User: How can a nanobody grip a largely helical surface where oily side chains lie among acidic ones? The target is a DUF2059 domain-containing protein from Vibrio ichthyoenteri.

Target sequence: MILLSTMSWLSSAQESELLEKAVKTLQVVEFADTVKFTYGYLCAENDIDSDLAELCGKMDKVPNEVYYTVVAPYFAQYVTSEEMDIVLNFWQSEEGKALNAKLNYAMETGDASALTEEDFLLSENMEPEGLTKFIDTEEIQMQVNRALLKAILAY

Starting nanobody: EVQLQASGGGLVQAGGSLRLSCAASGSISFNYVVAWYRQSPGKERELVAKSFLDLTIYADSVKGRFTISNDAAKNTVDLQMNSLKPEDTAVYYCNARKPSYLKIRLFGDDVWGQGTQVTVSS

Expert: It has to cover the hydrophobic patches while giving nearby charges suitable partners. All structures and binding changes here are computed predictions, not observations. Numbering runs sequentially along each chain, not by an antibody scheme. Swaps are always in the binder, and each trial builds on the best design so far, the template.

User: What do S29N and R105K do?

Expert: Predicted affinity is about the same. In CDR1, residue 29 only grazes target E138 either way. In CDR3, lysine keeps arginine's salt bridge to target E127 and its packing on I135, but loses the bridge to D136. The template stays.

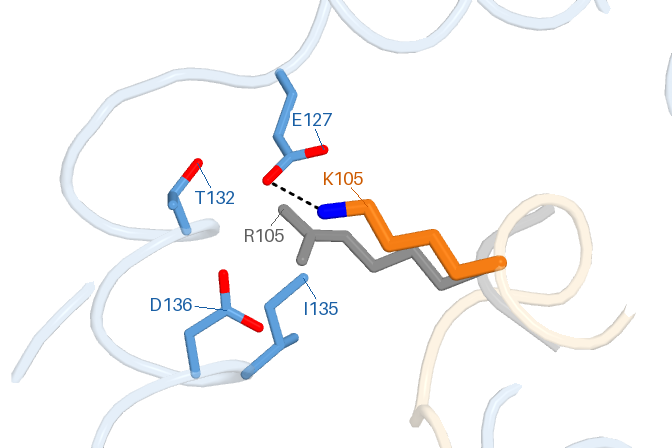
R105K near target E127, I135 and D136, with the old side chain gray, the new one orange and target residues blue. Dashes in these pictures mark polar contacts in a single prediction; some don't hold up in repeat predictions, and the text doesn't count them.

User: And I104L?

Expert: It ranks level and is not kept. This CDR3 leucine still rests against target L103 and S123, though it loses F120. Either isomer seems to fit.

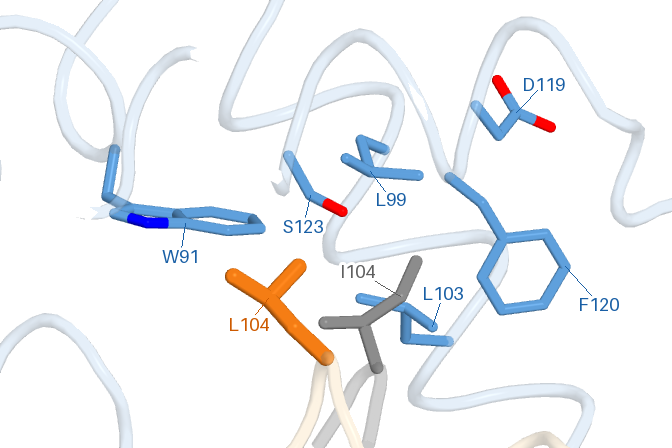
I104L beside target L103, F120 and S123.

User: What about S27A with G108T?

Expert: The pair makes no real difference to the prediction and is dropped. Residue 27 in CDR1 has no lasting target contact either way, and threonine in CDR3 loses only the glycine's faint touch on target F120.

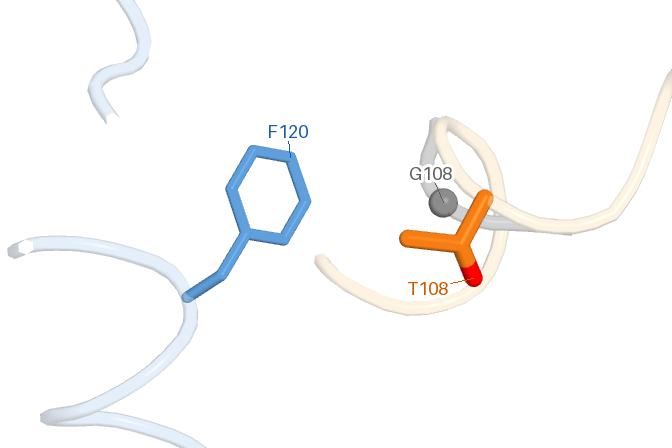
G108T with target F120.

User: How do S27D and F52V fare?

Expert: They tie with the template, which stays. The aspartate sits near the like charge of target E138. In CDR2, valine reaches target Y39 and L42 just as phenylalanine does, so a ring appears optional there.

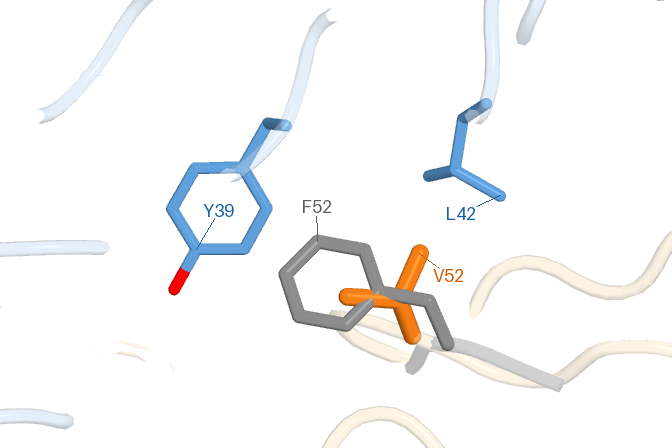
F52V beside target Y39 and L42.

User: And V33T?

Expert: Predicted affinity holds steady, so valine remains. Threonine has a similar shape and leans on the same target Y41 from CDR1, which suggests this contact tolerates a hydroxyl.

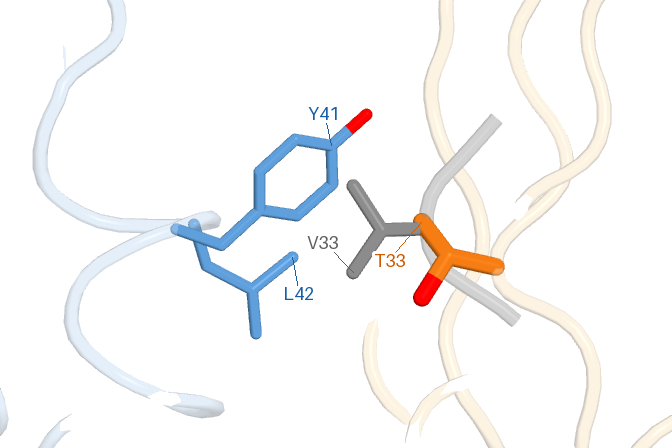
V33T near target Y41 and L42.

User: What happens with R97K and R105L?

Expert: The design comes out even and is not adopted. In CDR3, lysine 97 still lies against target Y41 but loses the hydrogen bond. Leucine 105 gives up I135 and both salt bridges, to target E127 and D136. Those bridges may be worth little, perhaps because water competes for the charges.

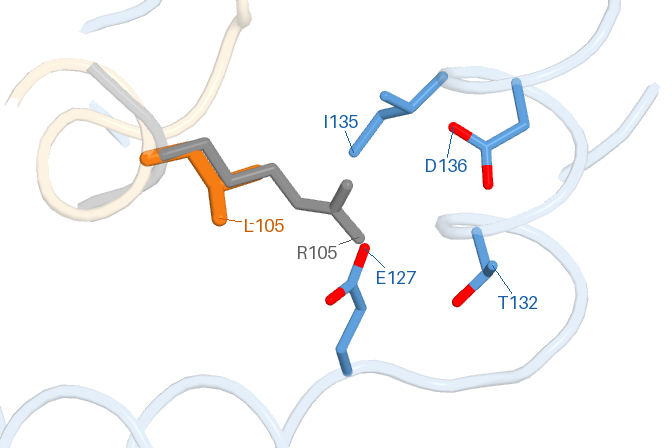
R105L with target E127, I135 and D136.

User: What about S100Y with F107L?

Expert: Predicted affinity is higher, and this becomes the template. Both lie in CDR3. Serine 100 hardly meets the target, whereas the tyrosine version makes backbone hydrogen bonds with target T34 and T38. Residue 107 trades target L103, A106, M107 and A112 for F120, while keeping L115. The loop may sit better, but neither swap can take sole credit.

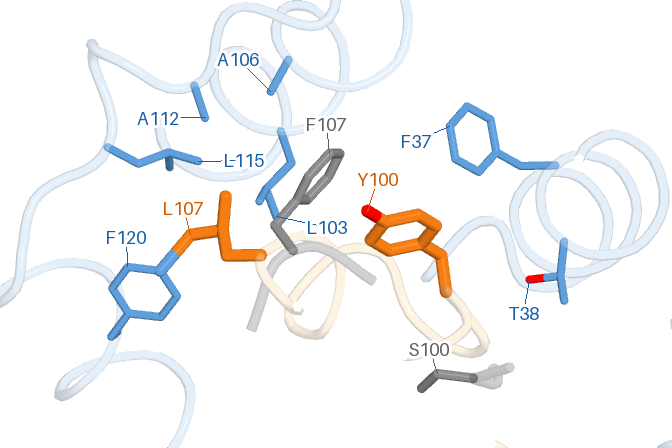
F107L and S100Y among target T38, L103, A106, L115 and F120.

User: And S29A?

Expert: The ranking is unchanged, so serine stays. Neither side chain holds a steady target contact from this CDR1 position in this template.

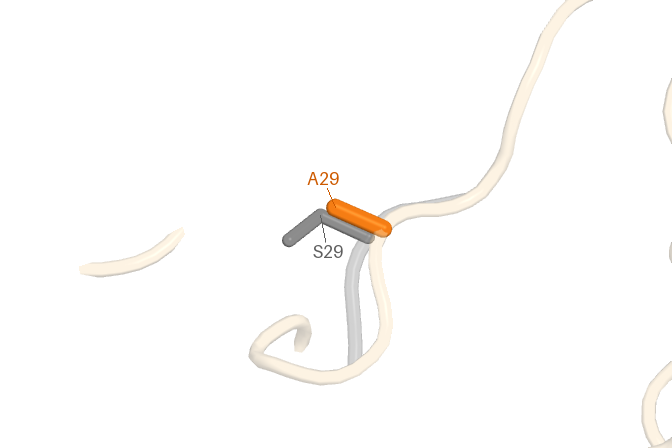
S29A, with no target residue close enough to draw.

User: What does P99A do?

Expert: It comes out far ahead in the prediction and is carried forward. Alanine touches target T38 just as proline does, so that contact doesn't explain the gain. Elsewhere, binder N31 gains a hydrogen bond to the backbone of target I135 and binder V33 reaches target L42, while binder Y101 loses some contacts. Removing proline's ring may let CDR3 relax and the neighboring loop settle.

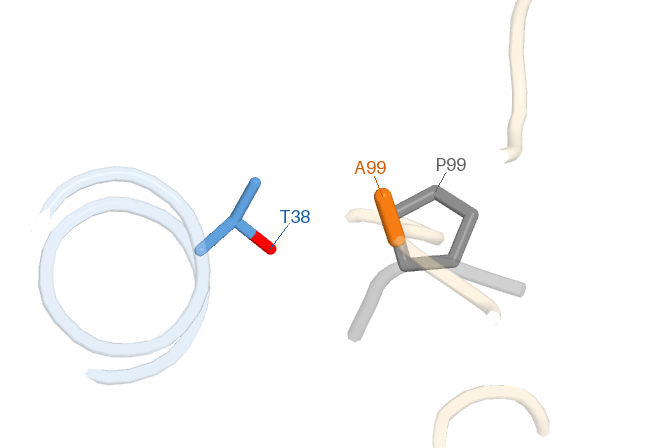
P99A beside target T38.

User: And Y58N?

Expert: It ranks alongside the template and is set aside. The CDR2 tyrosine only brushes target D47 and D49, and asparagine brushes just D47, so little seems at stake.

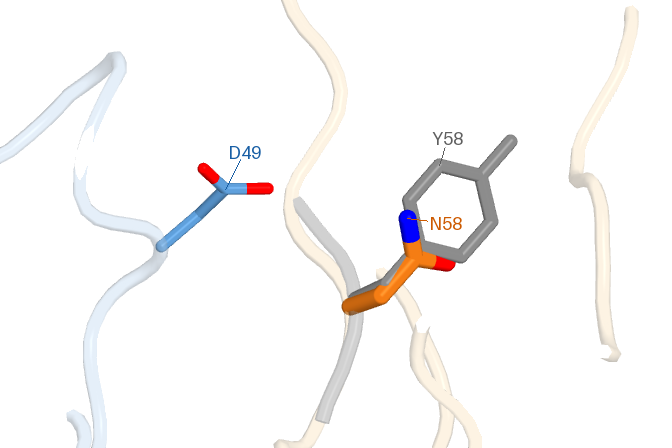
Y58N near target D49.

User: How about I104L together with L106F?

Expert: The pair is predicted to destabilize the complex and is discarded. In CDR3, residue 104 leaves target L103 and F120 for W91, keeping S123. Phenylalanine 106 keeps target M107 but exchanges T34 and F37 for A106. Binder N31 also loses its hydrogen bond. Since I104L alone is neutral in an earlier template, the bulkier ring is the likelier cause, though it is never tested alone.

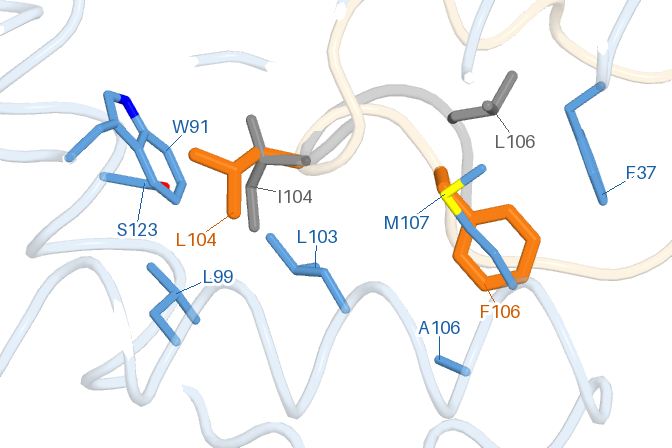
I104L and L106F among target F37, W91, L103, A106 and M107.

User: What do L53N and Y100L give?

Expert: Predicted affinity is far lower, and the template stands. In CDR2, asparagine keeps target M142 and N145 but loses Q141. Leucine 100 barely reaches target T38, whereas tyrosine in this template lies against I135. The hydrogen bonds from binder N31 and Y101 to target I135 and N145 also vanish. A polar group beside methionine, the missing ring, or both could be responsible.

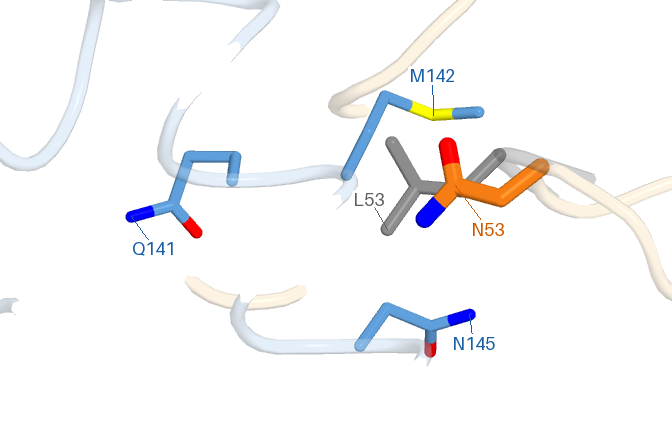
L53N near target Q141, M142 and N145.

User: And L53I with D54E?

Expert: This design is superior by the score and takes over as template. Isoleucine also loses target Q141, so that loss alone is unlikely to explain the previous trial, and it keeps a hydrophobic side chain against M142 and N145. Glutamate preserves the contact with M142 and the salt bridge to target R146. Binder S29, F52 and Y101 gain target E138, Y39 and V144, respectively. CDR2's new shape may improve the overall fit, but the swaps' shares are unknown.

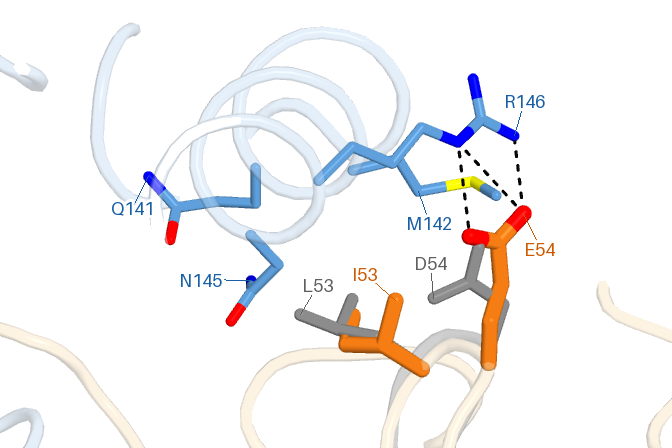
L53I and D54E with target Q141, M142, N145 and R146.

User: What about I57V?

Expert: The prediction is essentially flat, so isoleucine stays. The shorter CDR2 side chain leaves target L42 and L52 for E45, while binder K50 and L55 pick up L42, possibly compensating.

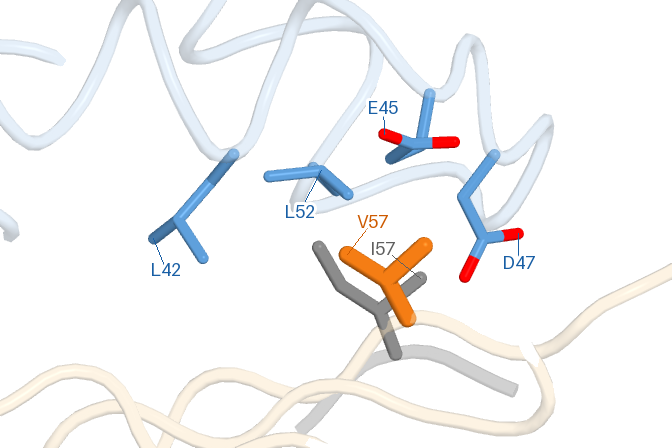
I57V near target L42, E45 and L52.

User: And I57V with L107F?

Expert: It ranks no better or worse and is not retained. Valine here reaches target L42, E45 and L52. In CDR3, leucine 107 touches only target A106, while phenylalanine adds L103, M107, L115 and F120. Broader contact evidently need not raise predicted affinity.

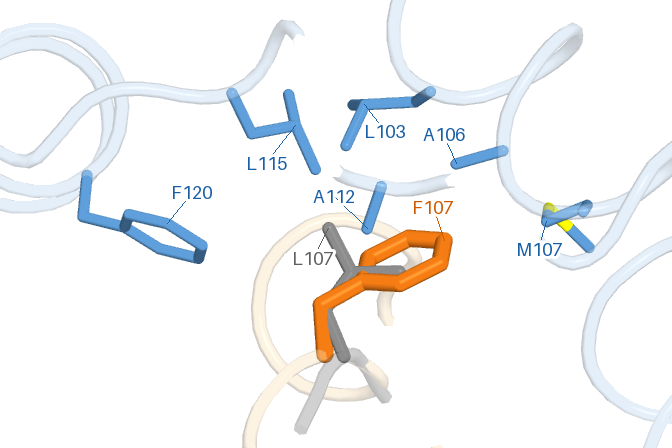
L107F among target L103, A106, M107, L115 and F120.

User: What do F30I and Y100R do?

Expert: They come out behind in the prediction and are not kept. In CDR1, isoleucine retains target D136, E138 and Q141 but loses T137. Arginine 100 still lies on target I135 and adds a salt bridge to D136, yet binder N31 loses its hydrogen bond. The new charge apparently fails to make up for losing two aromatic rings, though either swap could be the cause.

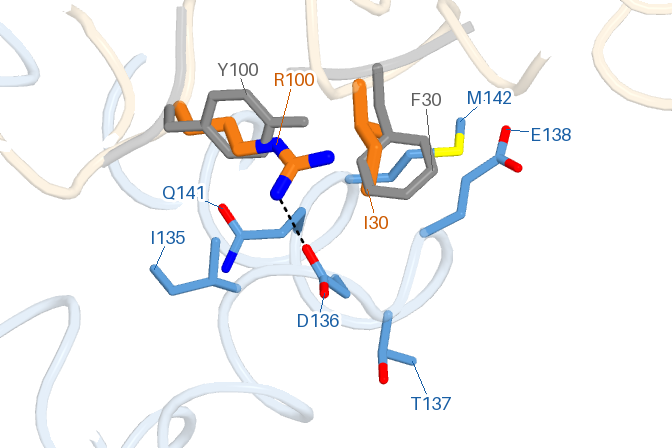
F30I and Y100R near target I135, D136, T137, E138 and Q141.

User: Which design is best overall, and what does this target want?

Expert: The best carries L53I, D54E, P99A, Y100 from S100Y, and L107 from F107L, and its predicted affinity is far higher than the start's.

Final nanobody: EVQLQASGGGLVQAGGSLRLSCAASGSISFNYVVAWYRQSPGKERELVAKSFIELTIYADSVKGRFTISNDAAKNTVDLQMNSLKPEDTAVYYCNARKAYYLKIRLLGDDVWGQGTQVTVSS

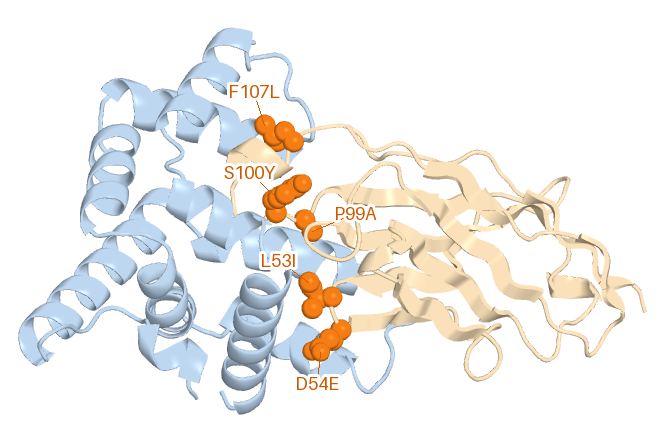
The final complex, with the target pale blue, the binder pale orange and side chains that differ from the start as orange spheres.

The predictions favor alanine over proline at binder position 99, the clearest single lesson. They also favor tyrosine at 100 against target I135, leucine at 106 against target T34, F37 and M107, and phenylalanine at 30, although that evidence comes from paired swaps. In CDR2, they favor hydrophobic I53 beside target M142, together with acidic E54 facing target R146.

Binder Y101 lies across target F31, V35 and N145, while binder K103 and K50 pair with target E30 and E45. These contacts help form the modelled interface, but no swap tests them. Binder positions 33, 52, 57, 104, 105 and 107 tolerate some change, and 27, 29, 58 and 108 seem peripheral.

The predictions argue against the combinations that put a ring at 106, put asparagine at 53, or strip the rings from 30 and 100. All of them also lose binder N31's hydrogen bond to target I135, so preserving how the loops sit looks more useful than adding salt bridges or contacts.